Student: The target is a GST C-terminal domain-containing protein from Alveolata, possibly just one domain of it: MEIDEVLALSDDLARAWSYPLYIGMKPGNLGHAFASDEDKTAKTKEMREKFLAEEMPKFMGFYTKALEKSGGPFFCGQKVTIADLQILPQLRYYSRGVADFVPANTLEPFPVVTAWIARMLEVPQIKAWYASKQ

The starting nanobody, numbered sequentially, is: EVQLVESGGGLVQAGGFLRLSCELRGSIFSTYAMAWFRQAPGKEREFVAGMGLGTDYAEFVKGRFTISRDNAKSTVYLQMSSLKPEDTAIYFCARGFLGLEDTIPEFFSYWGRGTQVTVSS

Co-folded model of the target and the binder:
């Protein structure tokens, strides 16, 4: 798969996440006003759980196929490209427990993707970067 | 096509101020972190300020620069005050993932052309 095609998949995932992300955080920007914090939380939960049930498996399926077809350990073959560098923090976000109603183990069902994350964290420059943030 | 368009650079005297703007065109803005980097002649590109779920500033600009964003206009701003000659650089806008805490340039997939800021003594 070409780098531009992989980057477009990543943009599409980001687009699919936008409404679930912001409906509770910035509802006015989406033309929505909630009568209570309880109603806001319920809608946020509904949208994020729907995203995890419907969109997340679809995009993890696309990423799995891209990795299986790449001819190497990374999205576009044997070397790390800008596709890998964009997708790594995107997917780590879903694994960090920082978003309400998105469990830290959200990516556990997708072993090809989680193996790729593990490989990326062992790339020397990336490993050194995360070590320096301690 | 995704484009980042910086504006607002120029020549100012030390102690002055500038406001840089960066508009994202051709893609969704609100789900990504936006950051400013700078590069002085003969130096590596360095992080200045970033805004995703929260804000982060390089130590050398804390208290002098403020980053903000307007998601409706797909625009990120850098308000620069108390400018020093050592702030002279090309300032680049970049887009990264919203939950990104990293300031490594490789995690930013799209970059503007940059806008020159020159601070005279």
């Amino acid at each position: 798969m070409e780098i531009d095609e992989v980057l477009a998949l990543s943009d599409d995932l980001a687009r699919a996440w936008s409404y679930p992300l912001y409906i509770g955080m910035k509802p006015g920007n989406l033309g929505h006003a909630f009568a209570s914090d309880e109603d806001k939380t319920a809608k946020t939960k509904e949208m994020r759980e729907k995203f995890l049930a419907e969109e997340m498996p679809k995009f993890m399926g696309f990423y799995t196929k891209a990795l299986e077809k790449s001819g190497g350990p990374f999205f576009c073959g044997q070397k790390v490209t800008i596709a890998d560098l964009q997708i790594l923090p995107q997917l780590r976000y879903y694994s960090r427990g920082v978003a309400d109603f998105v469990p830290a183990n959200t990516l556990e069902p997708f072993p090809v993707v989680t193996a790729w994350i593990a490989r990326m964290l062992e790339v020397p420059q990336i490993k050194a970067w995360y070590a320096s943030k301690q | 096509e995704v484009q980042l368009v910086e504006s607002g650079g120029g020549l100012v005297q030390a102690g002055g101020f500038l406001r840089l703007s960066c508009e994202l065109r051709g893609s969704i803005f609100s789900t990504y972190a936006m950051a400013w980097f700078r590069q002085a002649p003969g130096k590596e590109r360095e992080f200045v300020a970033g805004m995703g779920l929260g804000t982060d500033y390089a130590e050398f600009v804390k208290g002098r620069f403020t980053i903000s964003r307007d998601n409706a206009k797909s625009t990120v701003y850098l308000q620069m005050s108390s400018l020093k000659p050592e702030d002279t650089a090309i300032y680049f806008c970049a887009r990264g993932f919203l939950g990104l805490e990293d300031t490594i340039p490789e995690f930013f997939s799209y970059w503007g052309r940059g806008t020159q800021v020159t601070v005279s003594s």

Tutor: All structures and binding effects here come from computation rather than measurement.

Student: The binder's G99, in CDR3, makes a backbone hydrogen bond to target R96. Is G99→L predicted to give a stronger binder, a weaker one, or no change?

Tutor: Essentially no change, so the parent stays. Leucine loses that bond but packs on target Y93, perhaps an even trade.

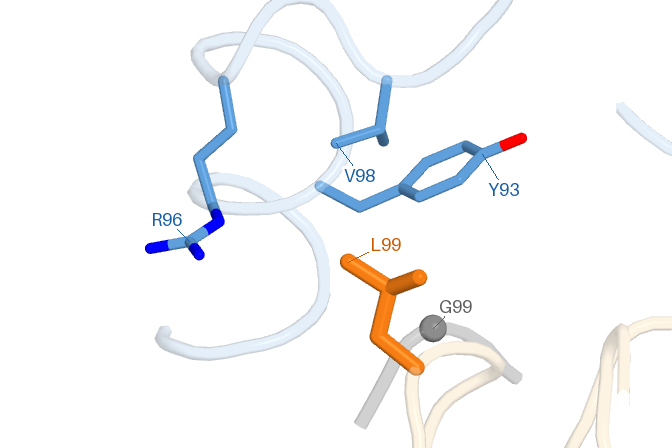
G99→L near target Y93 and R96, with the old side chain gray, the new one orange and target residues blue. These views use one predicted model apiece and draw its polar contacts as dashes; the discussion ignores those that don't recur across predictions.

Student: CDR3's T103 rests against target W129. Does T103→Y weaken or strengthen predicted binding?

Tutor: It strengthens it greatly, and this mutant becomes the parent. The tyrosine has no steady target contact, but binder L53, L98 and D102 gain contacts with target L21, Y22 and K133, respectively, while some others lapse. The benefit may be indirect, through loop shape.

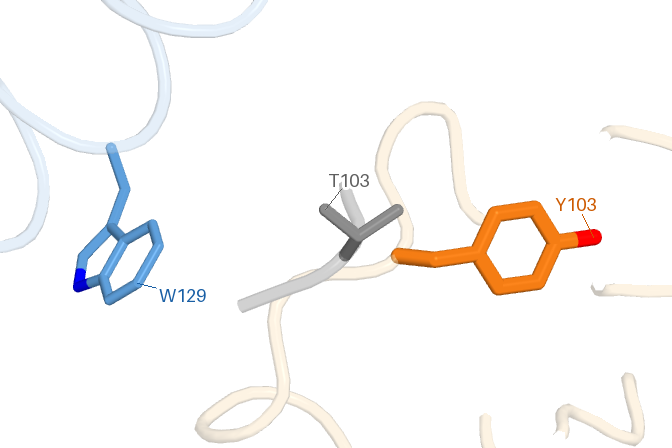
T103→Y beside target W129.

Student: L53, in CDR2, packs on target L21 and M25. Would L53→Y make the modelled binding worse or better?

Tutor: Worse. Tyrosine keeps both contacts and adds packing and a hydrogen bond with target Y93. Farther away, though, binder F107 leaves target L85, so the larger ring may shift the overall fit.

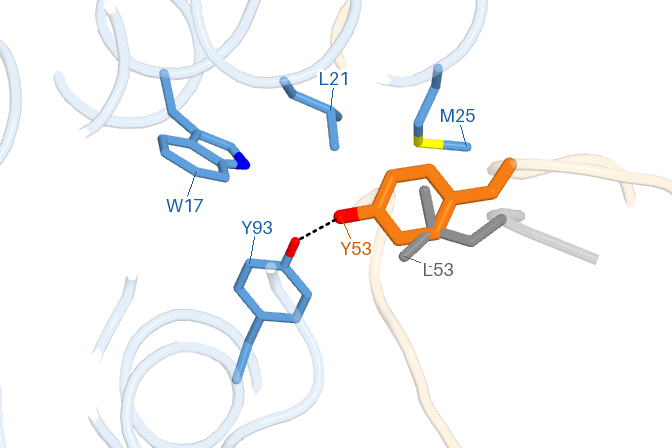
L53→Y among target W17, L21, M25 and Y93.

Student: In CDR3, L98 touches target L21 and Y22, and E106 touches target W129. Should L98→Q with E106→H be avoided?

Tutor: Yes, predicted binding drops sharply, and no reliable bound structure emerges. A polar glutamine may suit that hydrophobic patch poorly, but either mutation could be responsible.

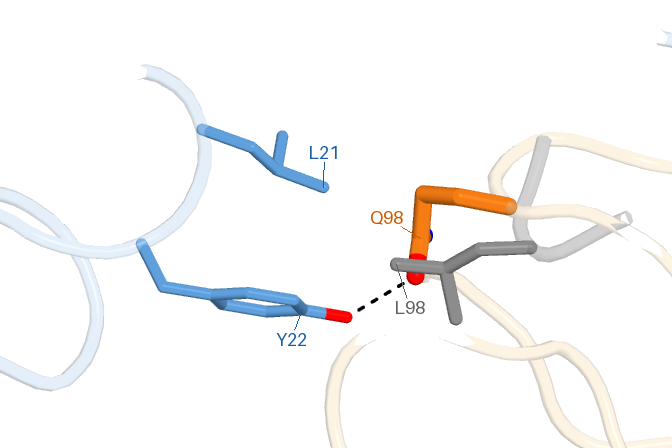
L98→Q near target L21 and Y22.

Student: CDR3's L100 sits on target P89, and I104 on target W129. Does L100→I with I104→G reduce the expected hold?

Tutor: Yes, drastically, leaving the binder's placement uncertain. Glycine removes the side chain against the tryptophan and may loosen the loop, though its effect isn't isolated.

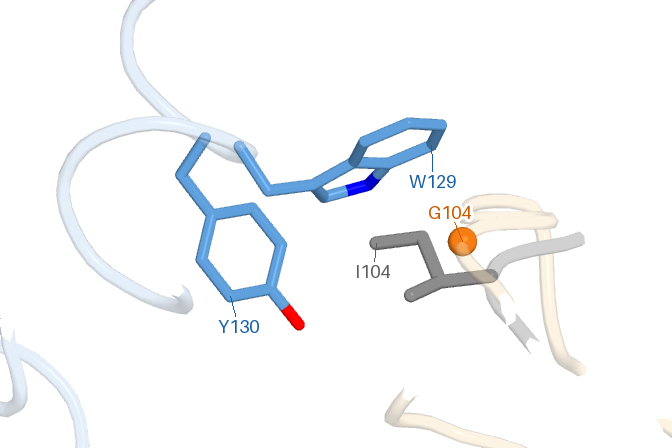
I104→G near target W129 and Y130.

Student: Back to L98, against target L21 and Y22. Where do the predictions put L98→I: stronger, weaker or unchanged?

Tutor: Stronger, and it is carried forward. Isoleucine keeps only the L21 contact, while binder T31 regains a contact with target A14. It stays hydrophobic, and its branching near the backbone may help settle the loop.

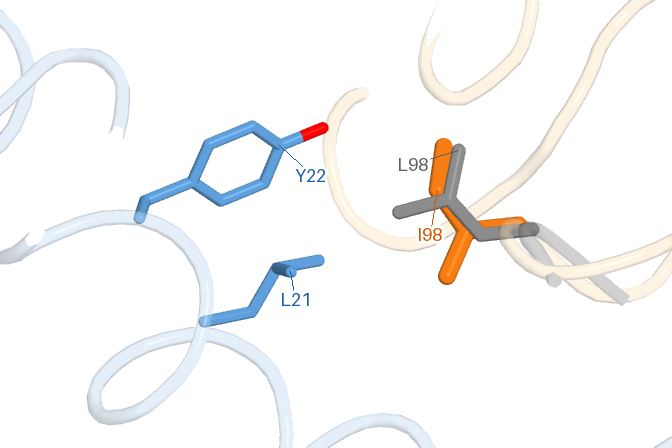
L98→I beside target L21 and Y22.

Student: L53 still lies against target L21 and M25. Does L53→I weaken or strengthen computed binding?

Tutor: It weakens it greatly. Isoleucine loses L21 and only grazes target M25, K26 and Y93. Since tyrosine also falls short, this position seems to need leucine's shape as well as its hydrophobicity.

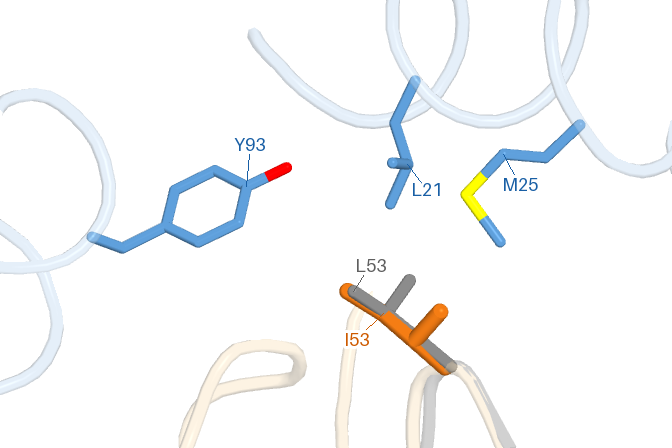
L53→I near target L21, M25 and Y93.

Student: G99 has its backbone bond to target R96, and CDR3's F107 packs on target P89, W129 and Y130. Would G99→A with F107→Y be predicted to bind worse or better?

Tutor: Far worse, with no trustworthy docking. Position 99 tolerates leucine in the starting design, so I suspect the added hydroxyl in F107's largely nonpolar site, but the pair can't establish that.

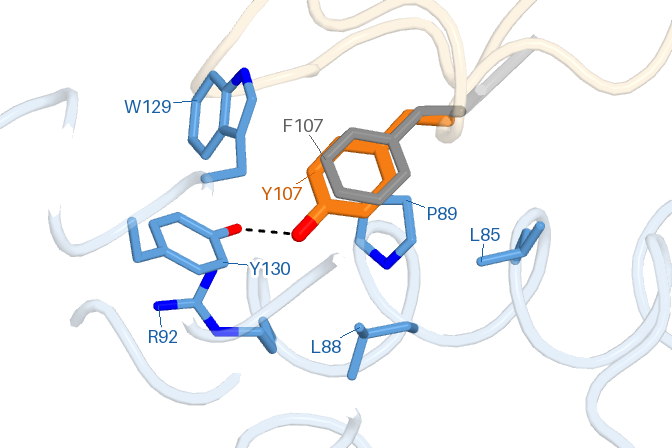
F107→Y amid target L85, P89, W129 and Y130.

Student: S30, in CDR1, packs on target Y22 and hydrogen-bonds to it through the backbone. Should S30→R be avoided?

Tutor: Yes, predicted binding drops. Arginine preserves both interactions, so the contacts don't explain the loss.

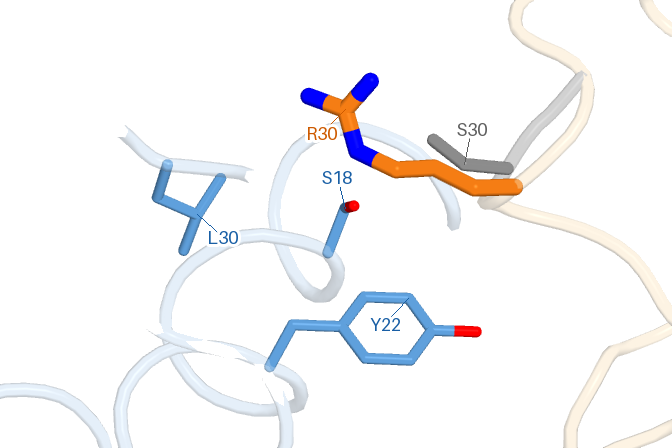
S30→R near target S18 and Y22.

Student: CDR3's S109 hydrogen-bonds to target Q86. Does S109→Y loosen the modelled grip?

Tutor: Yes, by a lot. Tyrosine packs on target L7 and I82 but gives up the bond. A bulky ring probably fits poorly where a small polar residue meets the glutamine.

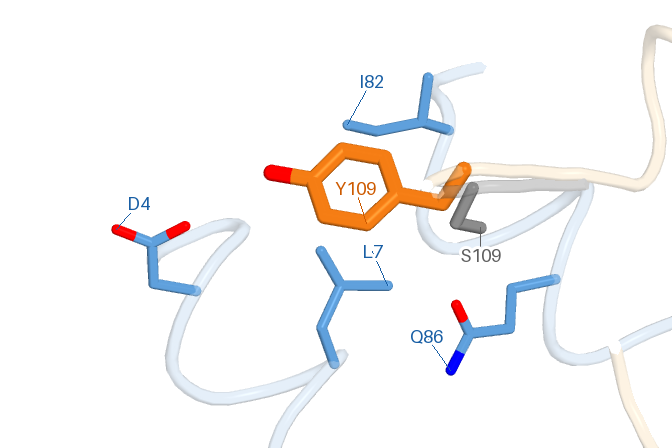
S109→Y among target D4, L7, I82 and Q86.

Student: Neither Y103 nor P105 in CDR3 touches the target consistently. Is Y103→S with P105→A expected to be stronger, weaker or the same?

Tutor: Much weaker, and the complex can't be modelled with confidence. One or both residues may support the loop's shape, which would fit the earlier gain from tyrosine.

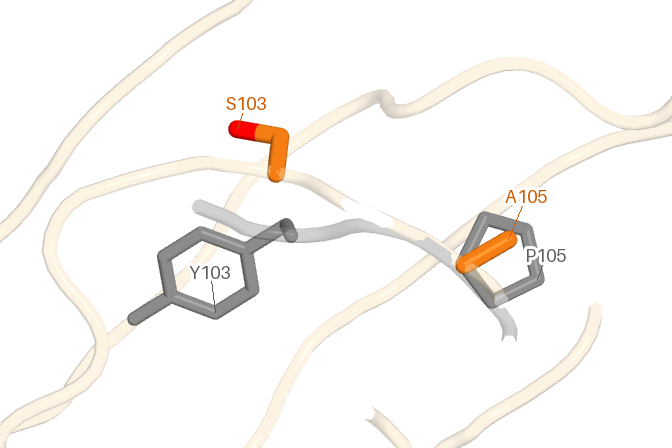
Y103→S and P105→A, with no target residue close enough to draw.

Student: CDR3's F97 lies on target Q90 and Y93, and I104 on target W129. Does F97→L with I104→H weaken or strengthen predicted binding?

Tutor: It weakens it severely, leaving no dependable binding geometry. Leucine removes a broad aromatic face, and histidine puts a polar ring where a hydrophobic side chain was. Either could matter.

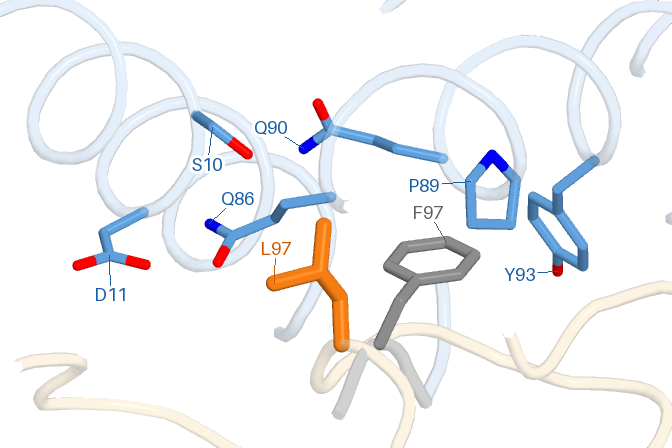
F97→L near target Q86, P89, Q90 and Y93.

Student: Take G99, bonded to target R96, and I104, against target W129. Would G99→M with I104→D make computed binding worse or better?

Tutor: Far worse, without a credible bound arrangement. Aspartate is a poor substitute for hydrophobic packing on tryptophan. All three mutants replacing I104 fare badly, which suggests it matters, although each carries a second mutation.

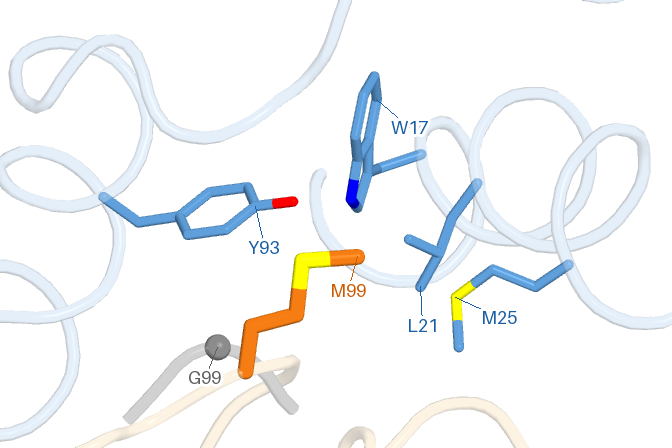
G99→M laid onto the parent's pose, near target W17, L21, M25 and Y93.

Student: T31, in CDR1, touches target A14. Do the predictions argue against T31→E?

Tutor: Yes, binding falls. Glutamate keeps A14 and reaches target R15, but forms no salt bridge with it. Despite new contacts nearby, the charge may cost more to shield from water than it earns.

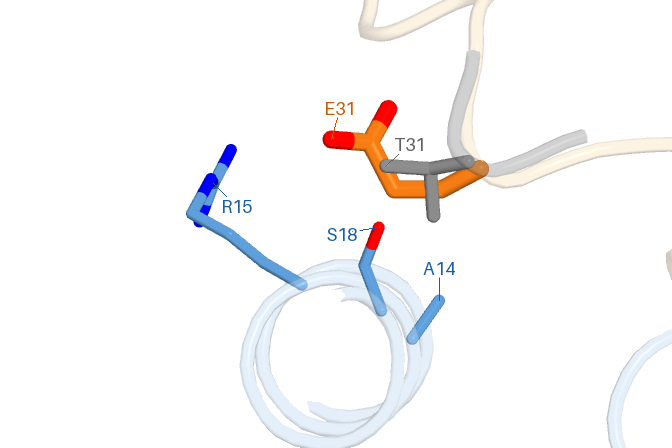
T31→E beside target A14, R15 and S18.

Student: F97 packs on target Q90 and Y93, and S109 bonds to target Q86. Does F97→Y with S109→T reduce the predicted hold?

Tutor: Yes, greatly. Threonine keeps the Q86 bond, while tyrosine retains Q90 but trades Y93 for target A14. The hydroxyl may displace the ring, though threonine's extra methyl could also contribute.

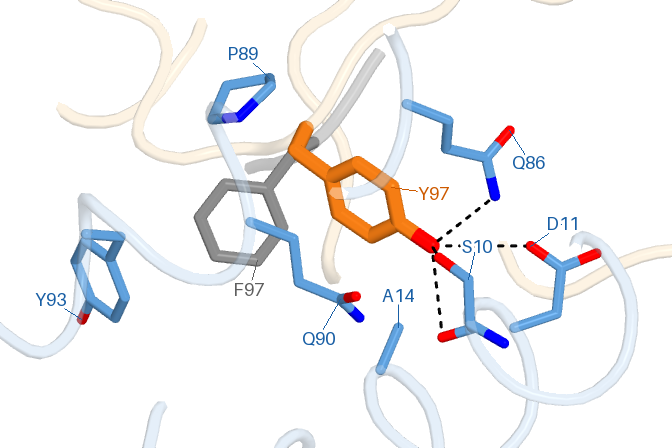
F97→Y among target A14, Q86, Q90 and Y93.

Student: In CDR3, L100 contacts target P89, and D102 contacts target K133. How does L100→I with D102→P sort in the predictions: stronger, weaker or unchanged?

Tutor: Stronger, making it the new parent. Isoleucine stays on P89 and proline packs on target Y130. Binder L53 also gains target Y93, and binder F107 regains target L85. Proline may stiffen the loop in a useful shape, but neither mutation can take sole credit. L100→I is evidently tolerable here, which casts more suspicion on its earlier partner, I104→G.

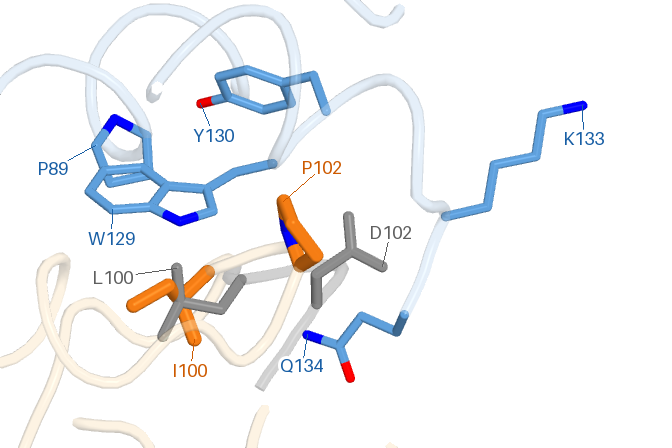
D102→P and L100→I near target P89, W129, Y130 and K133.

Student: Which design comes out best overall?

Tutor: That one, with L98→I, L100→I, D102→P and T103→Y, all in CDR3. It is predicted to bind far better than the start, with a confidently modelled interface: EVQLVESGGGLVQAGGFLRLSCELRGSIFSTYAMAWFRQAPGKEREFVAGMGLGTDYAEFVKGRFTISRDNAKSTVYLQMSSLKPEDTAIYFCARGFIGIEPYIPEFFSYWGRGTQVTVSS

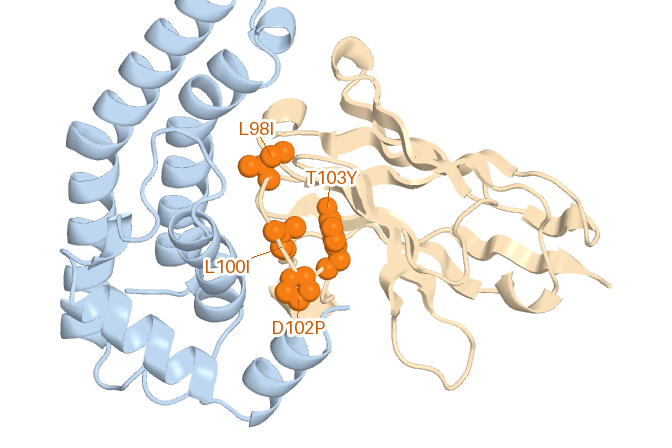
The whole final complex, with the target pale blue, the binder pale orange and side chains that differ from the start as orange spheres.

Student: What does this target want from a binder?

Tutor: The predictions favor closely fitted hydrophobic side chains against its helices. Binder L53 and I98 cover target L21, with leucine preferred at 53 and isoleucine at 98. Binder F97 lies on target Q90 and Y93, I100 on target P89, and I104 on target W129. Binder F107 spans target L85, P89, W129 and Y130. The case for keeping F97, I104 and F107 rests on their contacts and on paired mutations, so it is less certain.

Polar interactions complete the modelled interface. Binder R95 and E101 form salt bridges with target D11 and R96, respectively. The backbones of binder S30 and G99 bond to target Y22 and R96, and the small hydroxyl side chain of binder S109 bonds to target Q86. Within CDR3, the predictions favor tyrosine at 103 and proline at 102 alongside I100, possibly for loop shape.

They disfavor long charged side chains at binder positions 30 and 31, tyrosine at 53 or 109, and, more tentatively, added polarity at the hydrophobic contacts. Extra contacts alone are a poor guide, since several mutants gain them and are still predicted to bind less well.